# Mutating a nanobody against a bacterial peroxiredoxin

The starting design is a 119-residue nanobody modelled against a thioredoxin-dependent peroxiredoxin from Pseudomonadota. All structures and effects described here come from computation, not experiment. Residues are numbered sequentially along each chain, not by an antibody scheme.

Target: MKKISIGDPVPNFTFNCTDPNLHSFADLLGSNIVLYFYPKDNTPGCTLEGRDFKILHPSFLECNTRVLGVSRDNLLCHEKFSTKLGLPFALITDPDEKLCQYFNVVIENNIILRFLMGIERTTFFIDDQGIIRHIWKKIRAKGHAQQVLDTVKKILQK

Starting design: EVQLLESGGGLVQPGGSLRLSCAASGRPLSDFVVAWFRQAPGKERELVSEILIDGSTFYADSVKGRFTISRDNSKNTLYLQMNSLKPEDTAVYYCNALRTIRGRVSEYWGQGTLVTVSS

A model of the two together, with the target as the first chain:
Amino acid sequence: MKKISIGDPVPNFTFNCTDPNLHSFADLLGSNIVLYFYPKDNTPGCTLEGRDFKILHPSFLECNTRVLGVSRDNLLCHEKFSTKLGLPFALITDPDEKLCQYFNVVIENNIILRFLMGIERTTFFIDDQGIIRHIWKKIRAKGHAQQVLDTVKKILQK
Amino acid sequence: EVQLLESGGGLVQPGGSLRLSCAASGRPLSDFVVAWFRQAPGKERELVSEILIDGSTFYADSVKGRFTISRDNSKNTLYLQMNSLKPEDTAVYYCNALRTIRGRVSEYWGQGTLVTVSS
């Protein structure tokens, strides 16, 4: 099994999300993408992370960079969460874990009796040609959006 | 369409207090994420405080414990109580109302009210 890594192209996955005009990664070509995976809508960490990305969203747009969040929550849940926070970016629903499995963000704990199928908080920076340029694994929500913005600026600058 | 009108700005001594008001018309503020932003001379506009749709609040670290955001739905008015004011709080303060539905962002701003903290 090949793990996705820096330098890999992202396939043209189709998806449903809170933006009715976005249906696949091909719709996003020509923009850089910050794709952040989070465990579940409405939890404190995911709320903090979403709000932090919202606050910094204009700065991401200045860098030709779109932000997209991914969790396994359904579209109705995402719509309510997005409206509650006032998110200016889309949330992708991944109930079948198609994206989560491909991006290798599913936490599997199969050792001791339990199947804990959680999502490890992970963020990808994908350039405007669909190539992964950076991965943040096992991150904490506090301070993360700013860390991503700083790194994106560095990658896009010389 | 929503119109937002701020008031309550002025000149105040360090350590003083002011209460800003933002009267809204057109739609109830309860439909929106509502916020106060500020912009100091030569600086970027920054979030000061917000109330989410579910009523939960957020404060910038620089104002925590000193400022209190509140909303009176019967008057359709957003407030910012500012205590223990510092010269660094000098800025134009803006009222903001934001609603996101199915990727569509509706955002409204007031004209701003100037707060000057100076001895």

The binder's CDR2 lies against helical parts of the target. Its Glu50 forms salt bridges with target Arg51 and Lys54, Phe58 rests on Arg51, and Leu52 on Leu85. Binder Ile53 and Asp54 hold target Lys84 by a backbone hydrogen bond and a salt bridge, respectively. CDR3 runs along the target from Thr83 to the Gly86–Pro88 loop and reaches Thr18. Each design below is compared with the working design, the best so far.

1. With leucine in place of Ile53, tyrosine in place of Arg102 and valine in place of Gly103, predicted affinity falls sharply. Originally, Ile53 in CDR2 holds target Lys84, while in CDR3 Arg102 grazes the target and Gly103 makes a backbone hydrogen bond with its Thr18. The variant finds no reliable binding position, and no single mutation can be blamed.

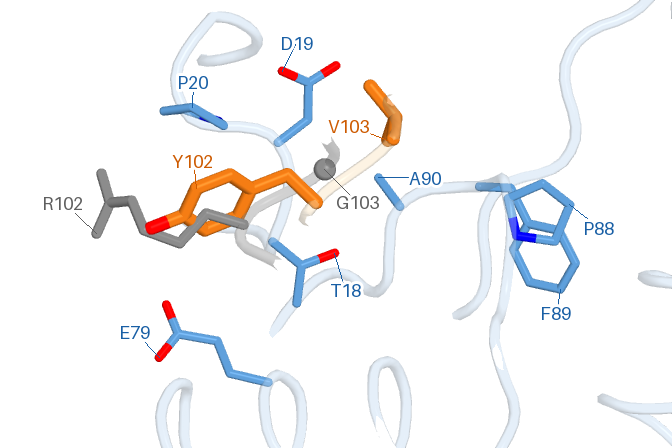
Valine at 103 and tyrosine at 102 near target Thr18, Asp19 and Pro20, with old side chains gray, new ones orange and target residues blue. Dashes in these pictures mark polar contacts in a single prediction; the discussion ignores those that don't recur across predictions.

2. Leucine in place of Phe58, serine in place of Arg102 and aspartate in place of Gly103 are predicted to weaken binding greatly. The aromatic ring on target Arg51 is removed, and CDR3 becomes more negative near target Asp19 and Glu79. Either might matter, but the complex is too uncertain to tell.

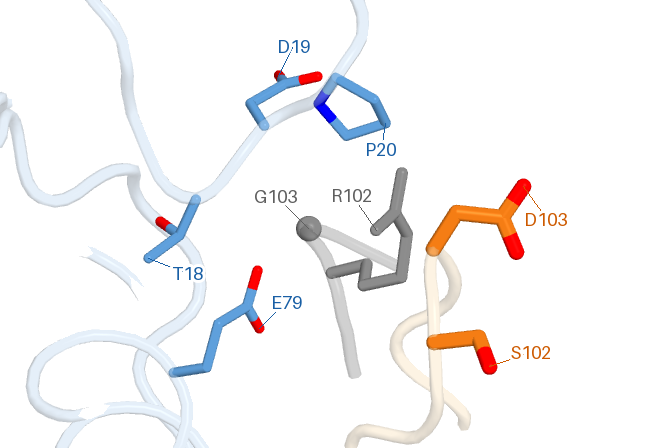
Serine at 102 and aspartate at 103, overlaid on the earlier pose near target Thr18, Asp19 and Glu79.

3. Phenylalanine in place of Leu52 has a strongly negative predicted effect. The leucine lies against target Leu85, whereas the variant has no dependable pose. The site may lack room for a rigid ring.

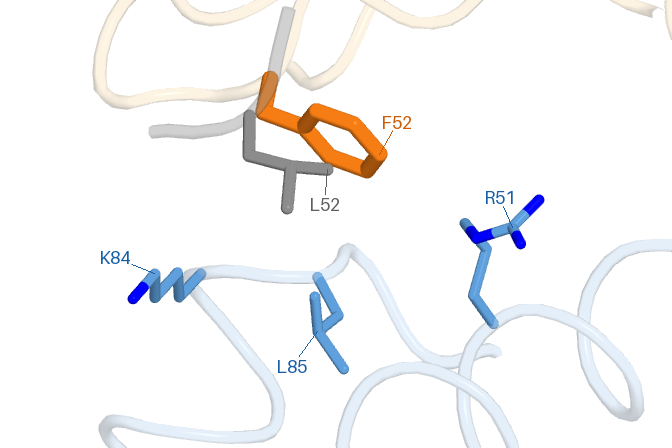
Phenylalanine at 52 with target Arg51, Lys84 and Leu85.

4. With valine alone in place of Gly103, the modelled interface improves. The backbone hydrogen bond to target Thr18 gives way to packing against Asp19, Phe89 and Ala90, and binder Thr100 gains a hydrogen bond to the backbone of target Gly86. A small hydrophobic side chain apparently fills space that glycine leaves empty, so valine by itself does not explain design 1. This becomes the working design.

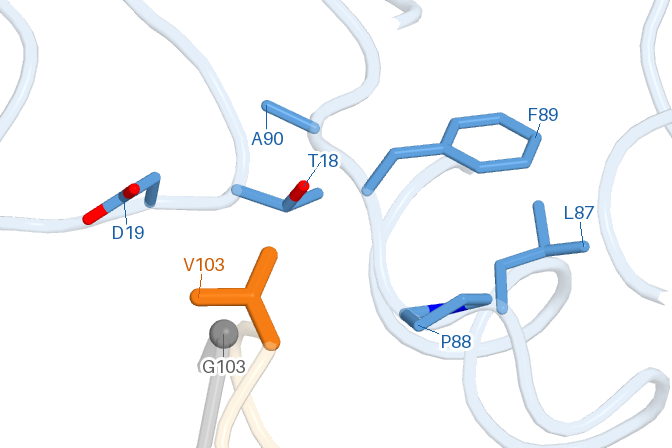
Valine at 103 with target Asp19, Phe89 and Ala90.

5. Glutamate in place of Ser56 is expected to enhance affinity. This CDR2 serine has no consistent contact, and the glutamate only brushes target Thr47, which hardly explains the gain. Negative charge may suit the basic target surface facing CDR2. The mutation is kept.

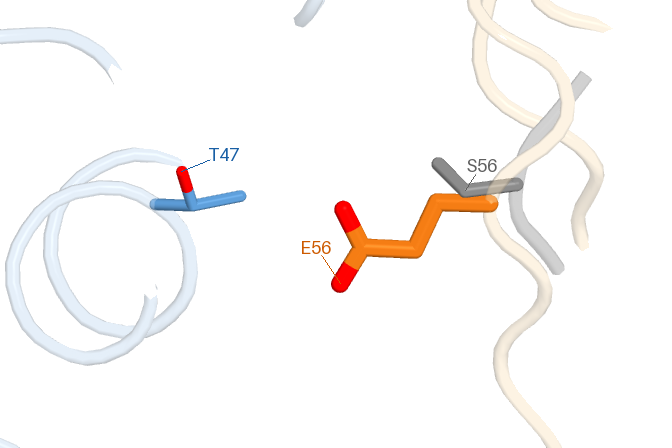
Glutamate at 56 with target Thr47.

6. Putting glutamine in place of Phe58 makes the modelled interface deteriorate severely. Glutamine still lies against target Arg51 and adds a hydrogen bond to it, and binder Glu56 gains a salt bridge to target Lys84. However, binder Glu50 loses its bridge to Arg51, and Ile53 its packing on target Thr83. An aromatic ring may hold the arginine where Glu50 can reach it.

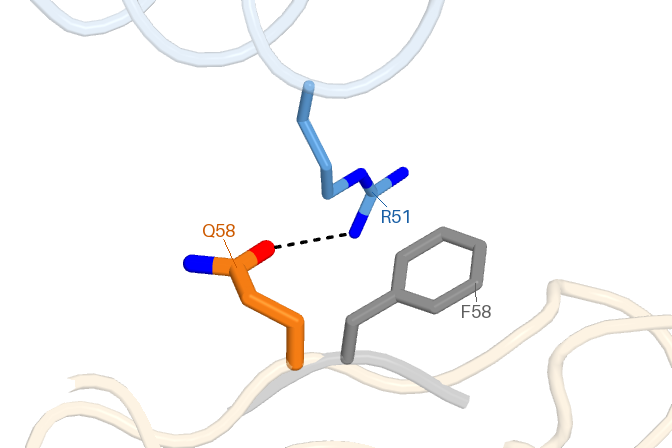
Glutamine at 58 with target Arg51.

7. Arginine in place of Leu98, histidine in place of Arg99 and leucine in place of Ile101, all in CDR3, raise predicted affinity. Leu98 touches only target Gly86; arginine also hydrogen-bonds to that residue's backbone and lies against Lys54. Positions 99 and 101 give up their faint contact with target Thr83, and Ile53 also leaves it. Binder Phe37 now meets target Ile55, while Leu52 packs against target Lys84 and Glu56 forms a salt bridge with it. Arginine is a plausible contributor, but this design does not isolate it. All three mutations are carried forward.

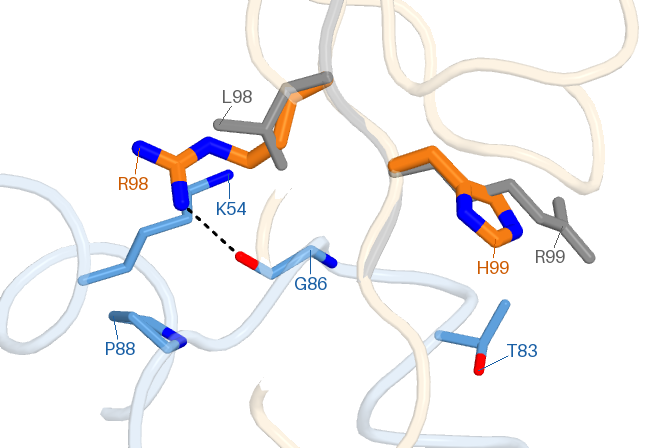
Arginine at 98 and histidine at 99 with target Lys54, Thr83 and Gly86.

8. Leucine in place of Val33 is expected to reduce affinity greatly. This CDR1 valine sits against target Leu85, and with the longer side chain no convincing complex emerges. The fit is probably already tight.

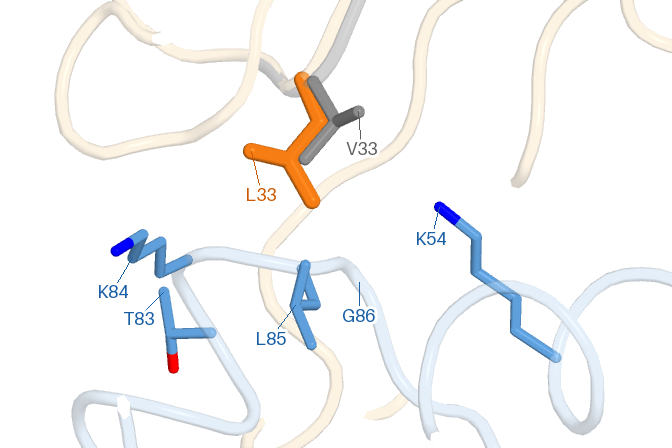
Leucine at 33, overlaid on the earlier pose near target Lys84, Leu85 and Gly86.

9. For tryptophan in place of Arg98, the predicted effect is negative. Tryptophan keeps the contacts with target Lys54 and Gly86, including the hydrogen bond, and adds Pro88. Elsewhere, binder Phe37 leaves target Ile55, and binder Glu56 and Asp61 lose salt bridges to target Lys84 and Lys142, respectively. The bulky ring may shift the whole nanobody, so a local gain costs more at a distance.

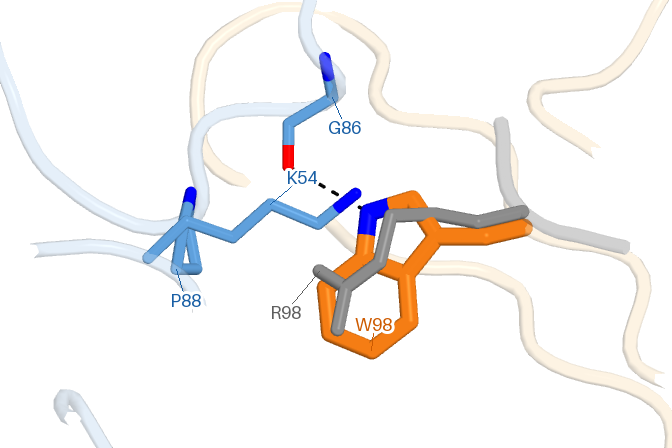
Tryptophan at 98 with target Lys54, Gly86 and Pro88.

10. Predicted affinity falls steeply with aspartate in place of Leu52, tryptophan in place of Ile53 and asparagine in place of Arg98. All three original residues contact the target's Lys84–Gly86 stretch, and the variant cannot be placed reliably. A charge beside target Leu85 could be costly, as could the added bulk at 53 or the shorter reach at 98.

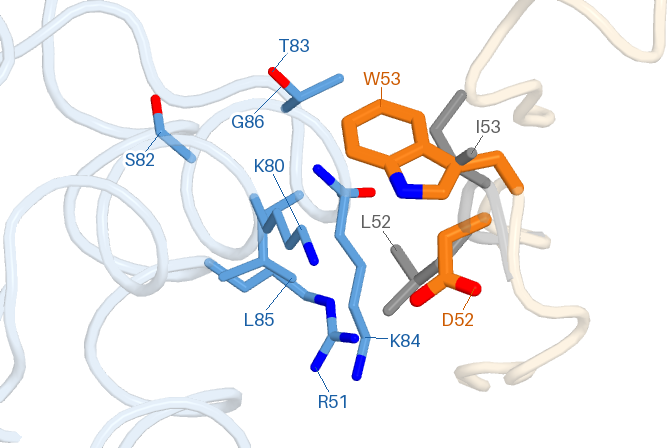
Aspartate at 52 and tryptophan at 53, overlaid on the earlier pose near target Lys84 and Leu85.

11. Valine in place of Glu50, tryptophan in place of Arg98 and glutamate in place of Arg102 have a strongly negative predicted effect, leaving no trustworthy pose. Valine cannot form the salt bridges to target Arg51 and Lys54, and Arg102 had been resting on target Pro20. Tryptophan alone costs less in design 9, so the other mutations probably add to the loss.

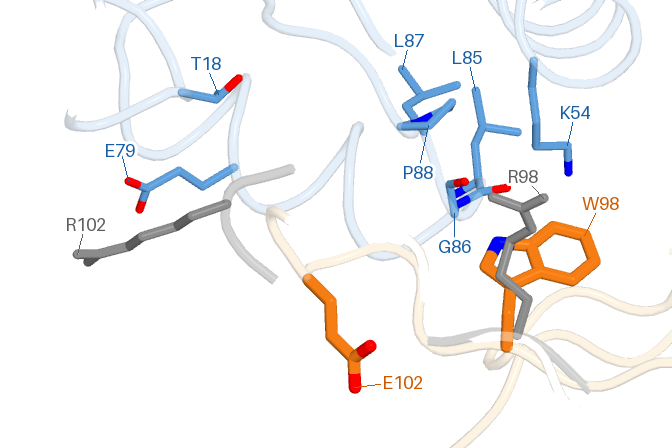
Tryptophan at 98 and glutamate at 102, overlaid on the earlier pose near target Lys54, Glu79 and Gly86.

12. Isoleucine in place of Val33 is predicted to weaken binding substantially. It keeps valine's branching and adds just one carbon beside target Leu85, yet the binding position becomes uncertain. This again suggests very little spare room.

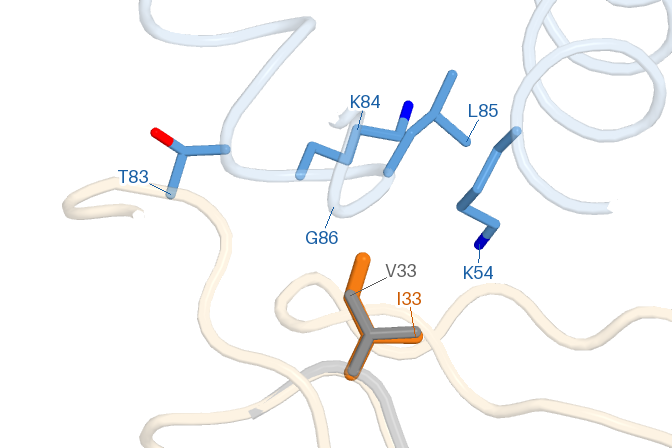
Isoleucine at 33, overlaid on the earlier pose near target Leu85.

13. With proline in place of Glu50, tyrosine in place of Leu52 and aspartate in place of Arg102, the modelled interface deteriorates badly. Proline removes the charge paired with target Arg51 and Lys54, tyrosine brings a ring toward Leu85, and aspartate replaces the side chain on Pro20. No credible pose remains, and the effects cannot be separated.

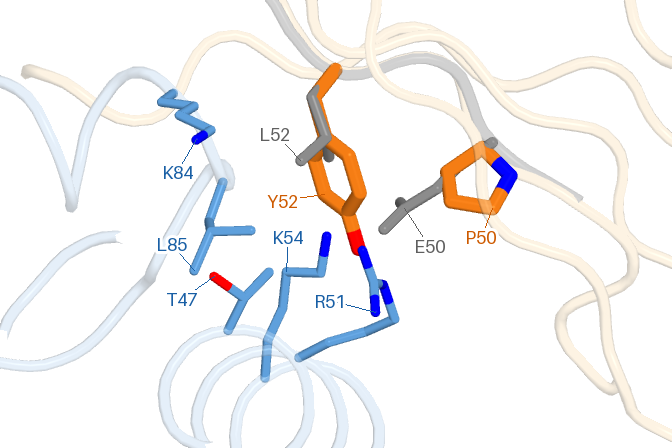
Tyrosine at 52 and proline at 50, overlaid on the earlier pose near target Arg51, Lys54 and Leu85.

14. Glutamine in place of Val33 is expected to reduce affinity sharply. A longer, polar side chain replaces the hydrophobic contact with target Leu85, and the complex is poorly defined. All three replacements tried here are larger than valine, making size the simplest explanation.

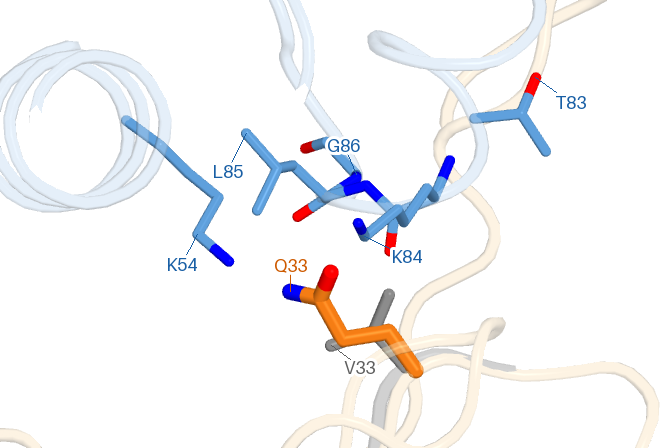
Glutamine at 33, overlaid on the earlier pose near target Leu85 and Gly86.

15. Tyrosine in place of Phe58 leaves predicted affinity essentially unchanged. Both rings lie against target Arg51, which supports the idea that the ring matters and the hydroxyl adds little. The working design keeps phenylalanine.

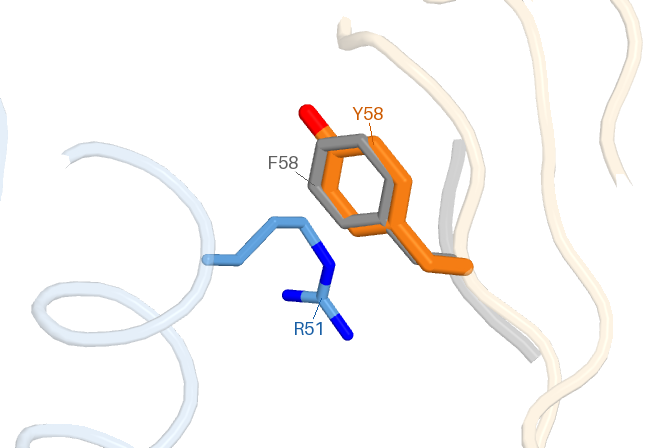
Tyrosine at 58 with target Arg51.

16. Isoleucine in place of Val103 causes a large fall in predicted affinity. It retains the packing on target Asp19, Phe89 and Ala90 and adds Pro88. However, binder Phe37 loses target Ile55, and binder Leu52 and Glu56 both lose target Lys84. The extra carbon may push the nanobody out of its seat.

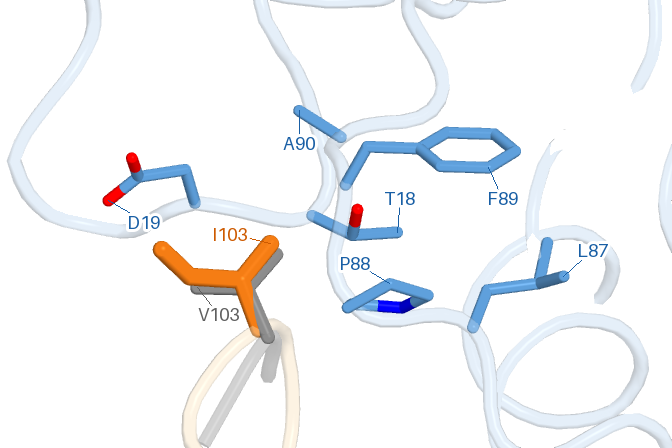
Isoleucine at 103 with target Asp19, Pro88, Phe89 and Ala90.

Design 7 is the best overall and is predicted to bind far more strongly than the starting design, with a confidently modelled interface. It carries Glu56, Arg98, His99, Leu101 and Val103.

Final design: EVQLLESGGGLVQPGGSLRLSCAASGRPLSDFVVAWFRQAPGKERELVSEILIDGETFYADSVKGRFTISRDNSKNTLYLQMNSLKPEDTAVYYCNARHTLRVRVSEYWGQGTLVTVSS

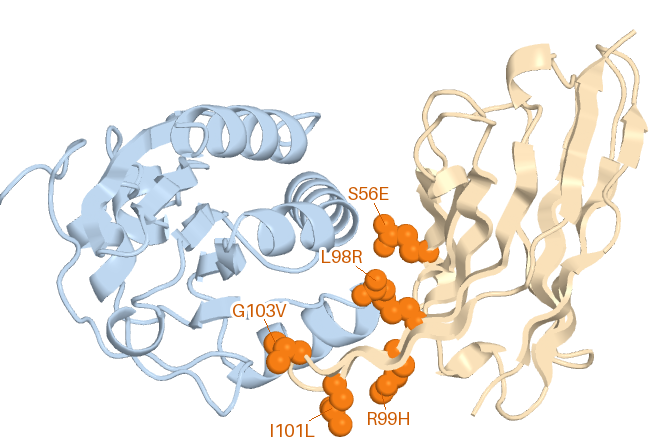
The final complex, with the target pale blue, the binder pale orange and side chains that differ from the start as orange spheres.

Against this target, the predictions favor acidic binder residues facing the basic helical surface: Glu50 toward target Arg51 and Lys54, and Asp54 and Glu56 toward Lys84. They favor phenylalanine or tyrosine at binder position 58 over target Arg51, and a snug hydrophobic fit of binder Val33 and Leu52 around target Leu85. In CDR3, the preferred design has Arg98 and Thr100 hydrogen-bonding to the target's loop backbone and Val103 against target Phe89 and Ala90. The changes to avoid are larger side chains at 33, 52, 98 and 103, loss of the ring at 58 and, less certainly, loss of the charge at 50. An added local contact is unlikely to help if it costs contacts across the rest of the interface.